The target is an orphan protein from the Flavobacteriaceae. The binding site joins a greasy helix near its N-terminus to a C-terminal region of strands and loops, where hydrophobic side chains lie among acidic ones.

Target sequence: MKTFHVSVAMILALLLWTPAETAAQSSRTVAVVEVDRPAKRKIRRKKRRAVRRTLRKLPRGTRTIVWRNVNYYPVRGRYYLARRGVYVRAFPPVGFRIRRLAVKPIRLVVRSRTFWFAEGVFYKKADDGFEVVPTPVGAVVPELPEEAEAIDMNGLASYELNDAIYREVADGYEIIELLDE

The starting design is a 64-residue minibinder: QRYYFGGYYGRIFYLFYQLWRLLRSGKTKITDEMRRQLRALARRRRFIMSERFYERLMELIRRA

Computed backbone of the complex, before any changes:
């Protein structure tokens, strides 16, 4: 059986066929997608609040965690950075520490190592809380956060979150590749 | 940071992901014209990529 090989020329041709984002379309597309994500909840598996990629205001009492001169704002197990008058969804770097997670993490064992997963981030236990670790390829999580982006690989249900590619498997979602390697 | 998009932009991201896979091997060569076009396309769509992925992809395109 012959395998299909994607070439750079084919990728370039496909990219050239997609409409370029204009300045007006870019602003409208970003606003529409943000509105659509909160408003397009008819097919959600759950009736809970959608994960927002942008917050206008932080909840009262939100703590600031400073890491390497960057201010991280933890909100319900997610992290935000202040940008242009709003707070945008971010993922903390490896080595980042937090004393308590505001959500119950999922405990996983991968190749005899224990990890805790919450909202797209993997942690190990540290002496005084949790420490962010590299995403373990081969880990299977039972559910993905709502913000994971579907990639639709020709009938394979695949998703991207935090520079990791997840593929749907029988018992959840397997991390198959890291984009920052 | 970047915004995550489903559907249309998910397909565009998939194309950049496939490009990254092809170029990271170091064996794929491209013409100077292809390089210029790919850099322009990636720059215009930077908002759908993380900063780290975008920087790595741009370096791979430059070096190919």
């Amino acid at each position: 059986m012959k395998t299909f090989h994607v070439s750079v020329a084919m990728i370039l041709a496909l990219l050239l066929w997609t409409p370029a984002e204009t300045a007006a379309q870019s602003s409208r597309t970003v606003a529409v997608v943000e509105v659509d994500r909160p408003a397009k909840r008819k097919i959600r598996r759950k009736k809970r609040r959608a994960v927002r990629r942008t917050l206008r205001k932080l909840p009262r009492g939100t703590r600031t965690i400073v890491w390497r001169n960057v201010n991280y704002y933890p909100v319900r197990g997610r992290y935000y950075l202040a940008r242009r008058g709003v707070y945008v969804r971010a993922f903390p770097p490896v080595g980042f520490r937090i004393r308590r997670l505001a959500v119950k993490p999922i405990r996983l064992v991968v190749r005899s190592r224990t990890f805790w997963f919450a909202e797209g981030v993997f942690y190990k236990k540290a002496d005084d809380g949790f420490e962010v670790v590299p995403t373990p390829v081969g880990a299977v999580v039972p559910e993905l956060p709502e913000e994971a982006e579907a990639i639709d690989m020709n009938g394979l249900a695949s998703y991207e979150l935090n520079d990791a590619i997840y593929r749907e498997v029988a018992d959840g979602y397997e991390i198959i590749e890291l984009l920052d390697e | 940071q970047r915004y995550y998009f489903g559907g249309y932009y998910g397909r565009i991201f998939y194309l950049f992901y496939q490009l990254w896979r092809l170029l990271r091997s170091g064996k794929t060569k491209i013409t100077d014209e292809m390089r210029r076009q790919l850099r322009a396309l990636a720059r215009r769509r930077r908002f759908i990529m993380s900063e780290r992925f975008y920087e790595r992809l741009m370096e791979l395109i430059r070096r190919a």

Every structure and outcome described here is computed, and none is measured. Each trial alters the reference, meaning the best design so far, and is compared with it. Changed residues always belong to the binder.

## Trial 1

Leu19Tyr replaces a leucine in the binder's first helix that rests against target Val8 and Ile11. The variant comes out behind in the prediction. It has no reliable placement on the target, perhaps because a large ring with a polar tip fits this aliphatic surface poorly.

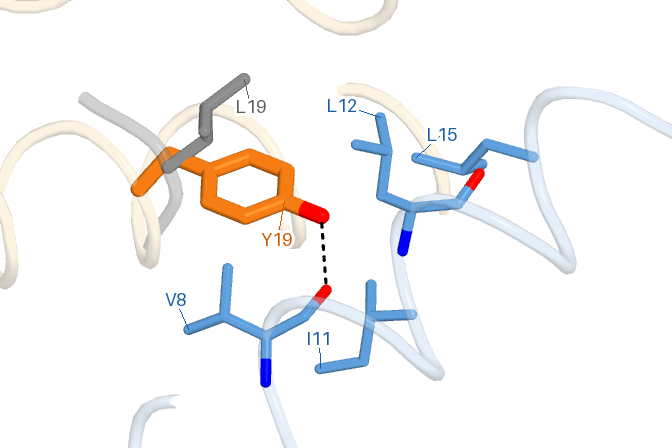
Leu19Tyr beside target Val8, Ile11, Leu12 and Leu15, with the old side chain gray, the new one orange and target residues blue. The close-ups each come from a single predicted structure, whose polar contacts are dashed; the text counts only contacts that most of the models share.

## Trial 2

In Tyr3Asp + Leu23Tyr, the old tyrosine has no consistent target partner, and the leucine only grazes target Val8. The prediction puts the pair behind. The binder's position becomes uncertain, which such sparse original contacts do not explain.

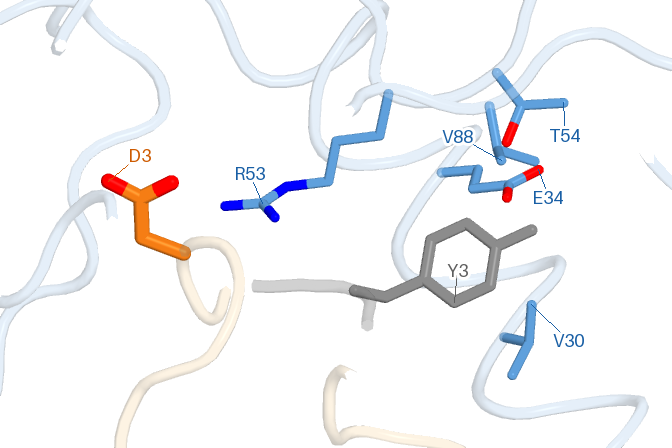
Tyr3Asp, overlaid on the reference pose, near target Val30, Glu34 and Arg53.

## Trial 3

Ile30Thr alters a loop residue that leans on target Val8. This design comes out behind, with no dependable model of the complex. Threonine keeps the branched shape but is smaller and more polar, so it probably covers the valine less well.

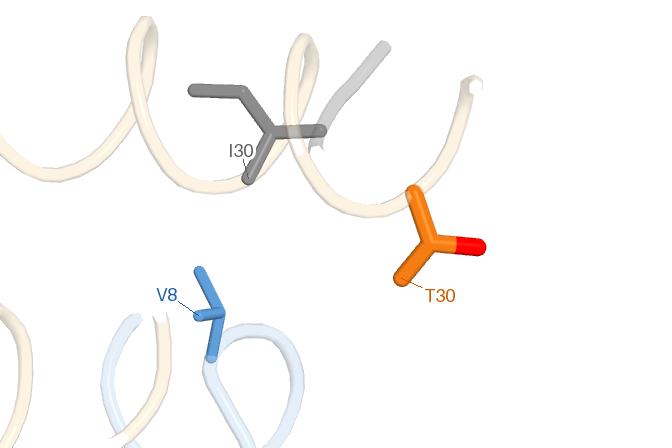
Ile30Thr, overlaid on the reference pose, beside target Val8.

## Trial 4

Phe13Trp + Tyr17Leu + Leu38Ile spans two helices. Phe13 touches target Glu160 and Leu179, and Leu38 touches target Leu12. Tyr17 lies against target Met153, Ile165 and Leu179 and hydrogen-bonds to Glu177.

The combination falls behind in the prediction and lacks a settled pose. Leucine cannot make the tyrosine's hydrogen bond, though any of the changes could be responsible.

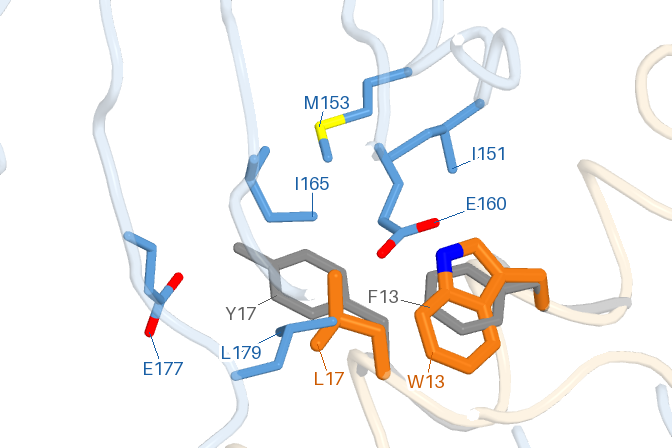
Tyr17Leu and Phe13Trp, overlaid on the reference pose, among target Met153, Glu160, Ile165, Glu177 and Leu179.

## Trial 5

Tyr3Trp + Phe16Leu + Arg52Glu changes a residue with no regular partner, a ring touching target Leu15, and an arginine salt-bridged to target Asp163 and Asp180. The result comes out behind, and its placement is unreliable. Glutamate would be expected to repel those aspartates, but this trial does not isolate that effect.

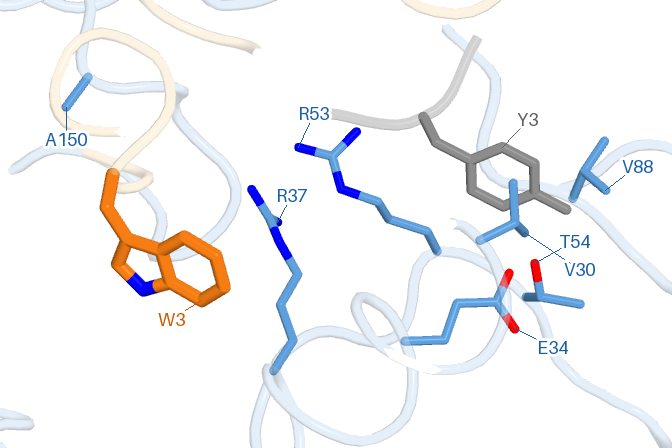
Tyr3Trp, overlaid on the reference pose, near target Val30, Glu34 and Arg37.

## Trial 6

Gln18Asn shortens a side chain that just brushes target Ile11. In the prediction it lands behind. No convincing pose emerges; since the contact is marginal, the cause may be asparagine's weaker preference for helices.

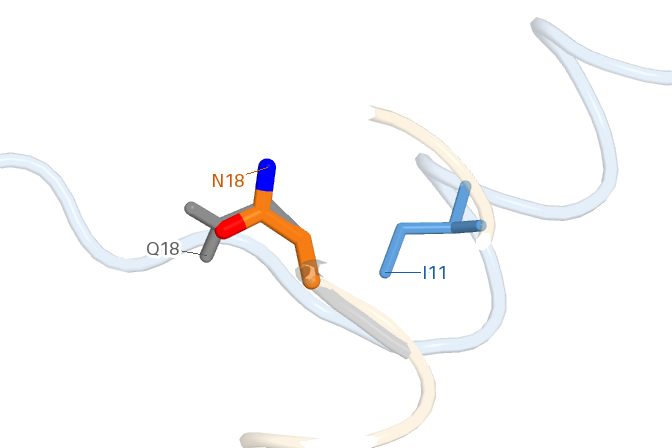
Gln18Asn, overlaid on the reference pose, beside target Ile11.

## Trial 7

Trp20Phe shrinks the ring lying against target Glu177 and Leu179. The variant comes out behind, without a trustworthy docking arrangement. With the rest of the binder unchanged, the smaller ring may cover too little of this patch.

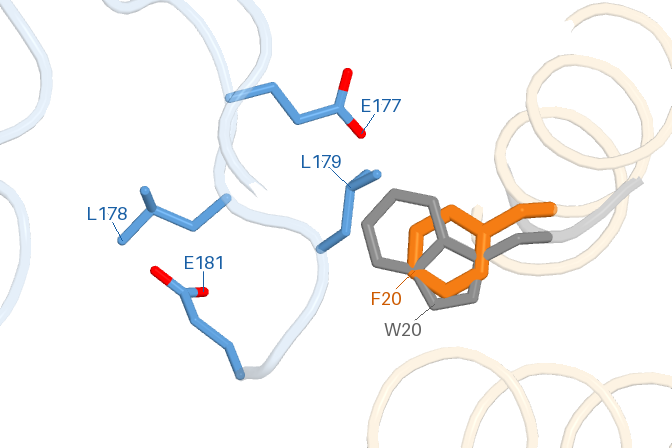
Trp20Phe near target Glu177, Leu178, Leu179 and Glu181.

## Trial 8

Leu19Met + Trp20Phe + Phe53Met involves both parts of the site: Leu19 meets target Val8 and Ile11, Trp20 meets target Glu177 and Leu179, and Phe53 also meets that leucine. The prediction places this set behind. The pose is again uncertain, so the flexible methionines do not rescue Trp20Phe.

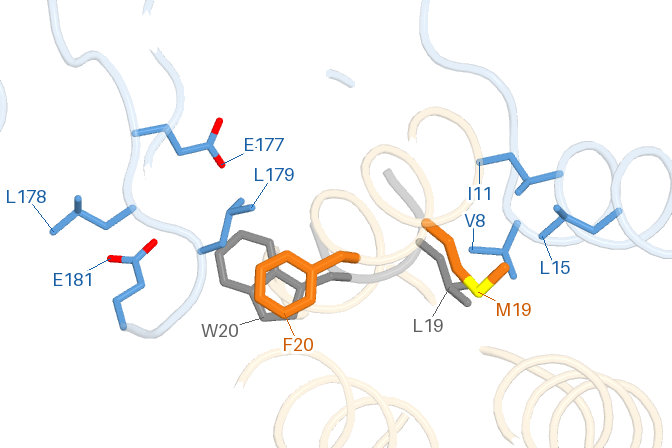
Trp20Phe and Leu19Met with target Val8, Ile11, Glu177 and Leu179.

## Trial 9

Trp20Phe + Arg44Met pairs the smaller ring, at the position facing target Glu177 and Leu179, with replacement of an arginine touching target Ala20. The design comes out ahead in the prediction and becomes the reference.

Both new residues keep their predecessors' partners, but the binder shifts. Its Gly10 gains a backbone hydrogen bond with target Asn154, Phe13 trades target Glu160 for Met153, and Tyr14 trades target Ile151 for Asn154. Tyr17 leaves target Leu179.

Only Arg44Met separates this design from trial 7, so it helps alongside Phe20, perhaps because an uncharged side chain suits the alanine better. Its effect alone is untested.

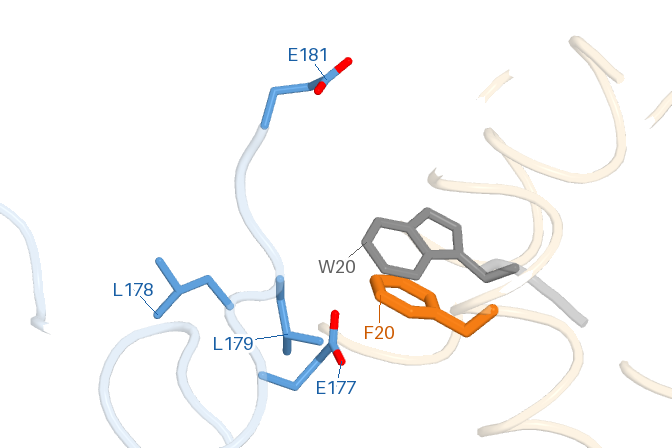
Trp20Phe beside target Glu177, Leu178, Leu179 and Glu181.

## Trial 10

Tyr8Gln removes a ring that, in the shifted pose, only skims target Thr18, Pro19 and Glu21. It comes out ahead and is carried forward. Gln8 finds no lasting partner, while binder Tyr9 and Phe47 lose touch with target Thr29 and Val30, respectively. These contacts do not account for the predicted gain.

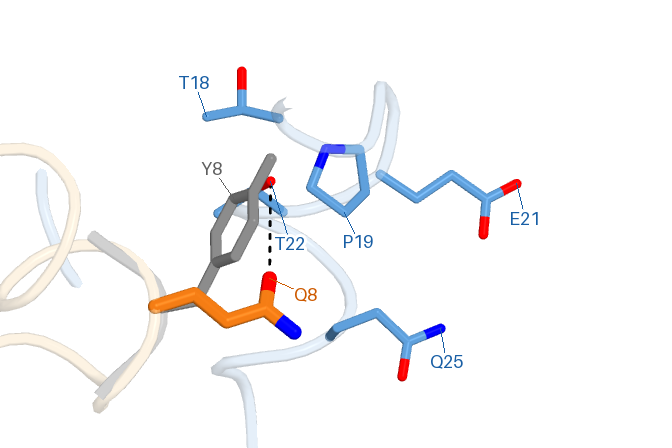
Tyr8Gln near target Thr18, Pro19 and Glu21.

## Trial 11

In Arg2Leu + Arg11Lys + Ser50Thr, Arg2 forms a salt bridge with target Glu168, Arg11 lightly touches target Asn154, and Ser50 hydrogen-bonds to target Glu160. The prediction puts the variant ahead, and all three changes enter the reference.

Leu2 gives up the salt bridge to nestle against target Glu34 and Arg44, while Lys11 stays peripheral. Thr50 keeps the hydrogen bond and now packs against target Glu149, Ile151 and Glu160. Binder Gly6 also gains a backbone hydrogen bond to target Asp152. Added packing is a plausible reason, though no single change can take the credit.

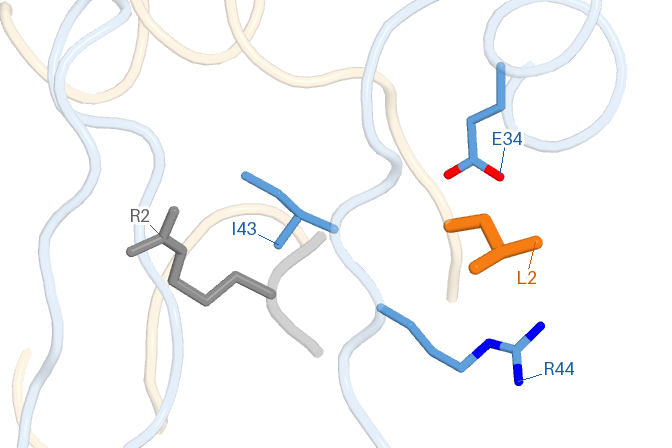
Arg2Leu, with the old binder overlaid on the new pose, beside target Glu34, Ile43 and Arg44.

## Trial 12

Arg24Lys + Thr50Ser makes two conservative swaps. Arg24 forms salt bridges with target Glu177 and Glu181 and hydrogen-bonds to the backbone of Leu178; Thr50 touches target Glu149, Ile151 and Glu160. Together they come out behind.

Lys24 keeps the links to target Glu177 and Leu178 but loses Glu181. Ser50 retains only the hydrogen bond, and binder Tyr17 loses its own to target Glu177. Arginine's broad charged group and threonine's methyl may both matter.

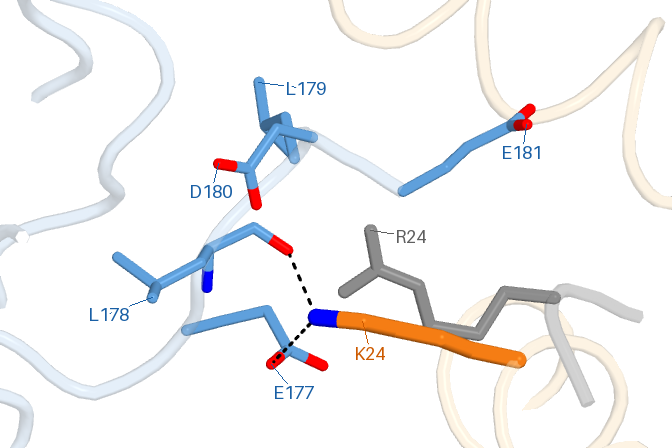
Arg24Lys beside target Glu177, Leu178 and Glu181.

## Trial 13

Phe13Leu + Arg21Pro + Met34Phe replaces a ring on target Ile151 and Met153, an arginine paired with target Glu177, and a methionine against target Val8, Ala9 and Leu12. This variant comes out far behind in the prediction, with no credible pose. Proline is a natural suspect, since it disrupts helices and removes the charge, but the other changes may contribute.

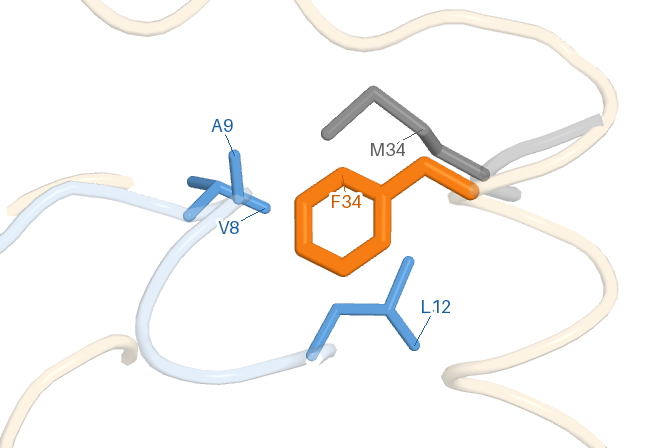
Met34Phe, overlaid on the reference pose, beside target Val8, Ala9 and Leu12.

## Trial 14

Arg24Gln + Phe47Asn replaces the arginine that engages target Glu177, Leu178 and Glu181, plus a ring with no persistent target contact. The prediction leaves the pair far behind. The binder cannot be placed reliably. Neutral glutamine cannot form salt bridges, and losing Phe47 might also disturb the binder's own fold.

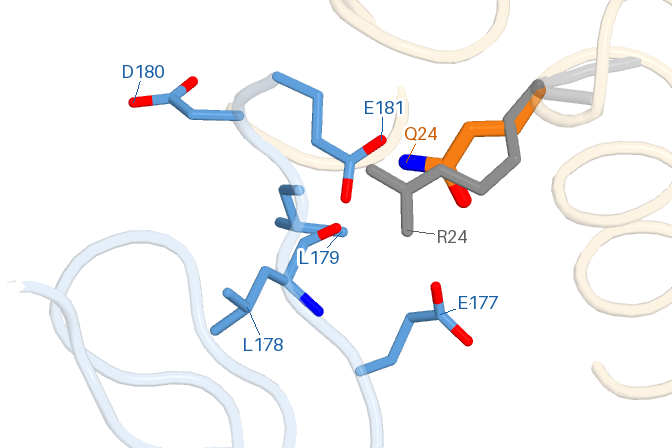
Arg24Gln, overlaid on the reference pose, near target Glu177, Leu178 and Glu181.

## Trial 15

In Phe13Met + Leu41Gly, the old ring contacts target Ile151 and Met153, and the leucine contacts target Leu15 and Leu16. The design comes out behind.

The pose moves: Met13 keeps the ring's partners and adds target Asp152, but Gly41 loses its hold, and binder Met34 leaves target Val8. Glycine, which has no side chain and loosens helices, seems the likelier cause.

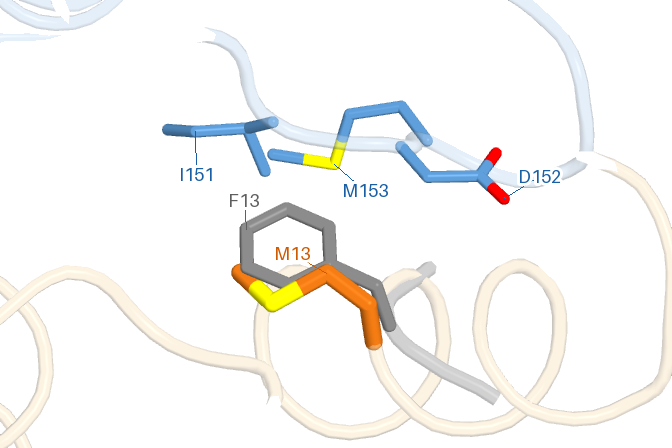
Phe13Met beside target Ile151, Asp152 and Met153.

## Trial 16

Phe16Ala removes the ring resting on target Leu15. This single change comes out far behind in the prediction. Ala16 makes no stable contact, and as the binder shifts, its Ile12, Leu19 and Met34 lose target Thr18, Val8 and Ala9, respectively. The ring probably helps seat the surrounding hydrophobic face.

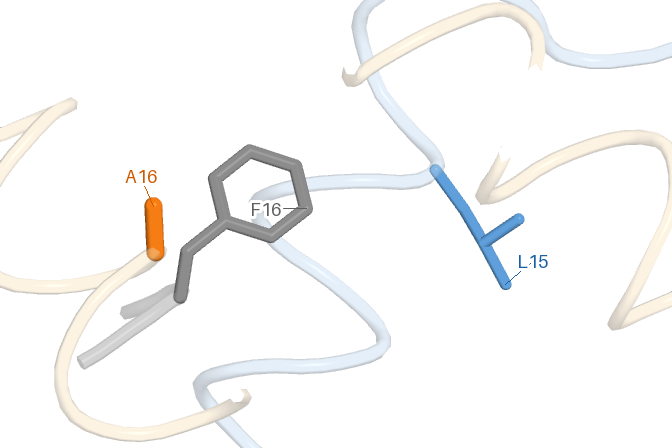
Phe16Ala beside target Leu15.

## Trial 17

Tyr4Leu + Gln18His changes a strand residue lying against target Glu34, Val35 and Arg37, and a glutamine grazing target Val6 and Ile11. The outcome is far behind the reference.

Leu4 has no regular partner, while His18 still brushes target Ile11. The pose shifts, binder Phe5 loses target Asp152 and Ala157, and binder Arg52 loses its salt bridge to target Asp180. The tyrosine may anchor the strand, although histidine's part cannot be separated out.

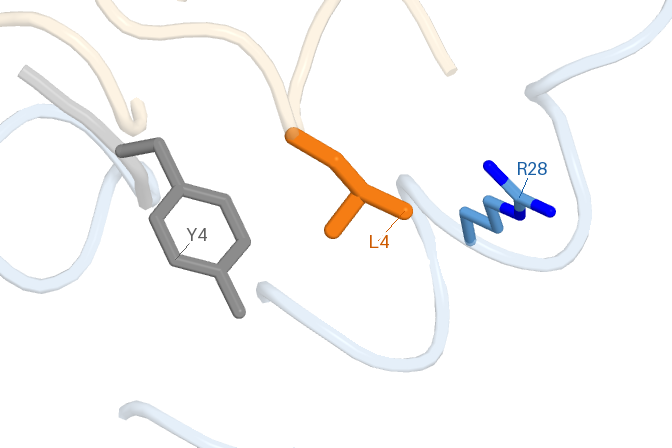
Tyr4Leu, with the old binder overlaid on the new pose, near target Arg28.

## What the target wants

The best design comes from trial 11 and carries Arg2Leu + Tyr8Gln + Arg11Lys + Trp20Phe + Arg44Met + Ser50Thr. It comes out far ahead of the start in the prediction, with a confidently modelled interface.

Final sequence: QLYYFGGQYGKIFYLFYQLFRLLRSGKTKITDEMRRQLRALARMRRFIMTERFYERLMELIRRA

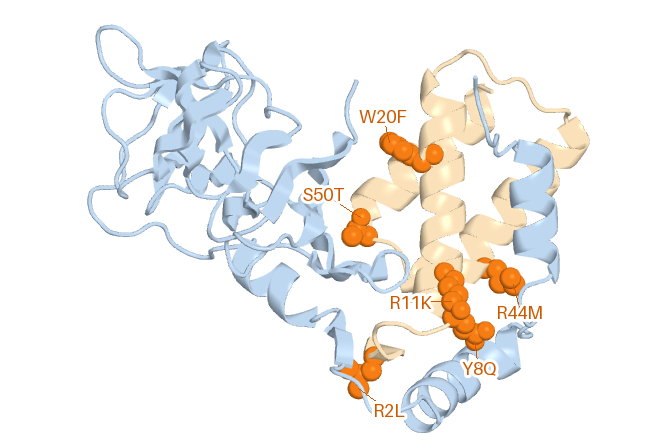
The final complex, with the target pale blue, the binder pale orange and side chains that differ from the start as orange spheres.

Along the target's helix from Val8 to Leu16, the predictions favor close hydrophobic cover from binder Phe16, Leu19, Ile30, Met34 and Leu41. Single changes give the clearest evidence for a large side chain at 16 and aliphatic ones at 19 and 30.

Across the C-terminal region, they favor binder rings at 13, 17, 20 and 53 over target Ile151, Met153, Ile165 and Leu179, with Phe20 succeeding only in the company of Met44. Binder arginines at 21, 24 and 52 meet the acidic rim, and Thr50 combines packing with a hydrogen bond. The binder's opening strand pairs with target Ile43 and Arg45, supported by Leu2, Tyr4 and Phe5. Many of these preferences rest on grouped changes or modelled contacts alone.

The predictions argue against trimming hydrophobic anchors or Tyr4, removing positive charge beside the acidic rim, and putting proline, glycine or asparagine at the helical positions tried.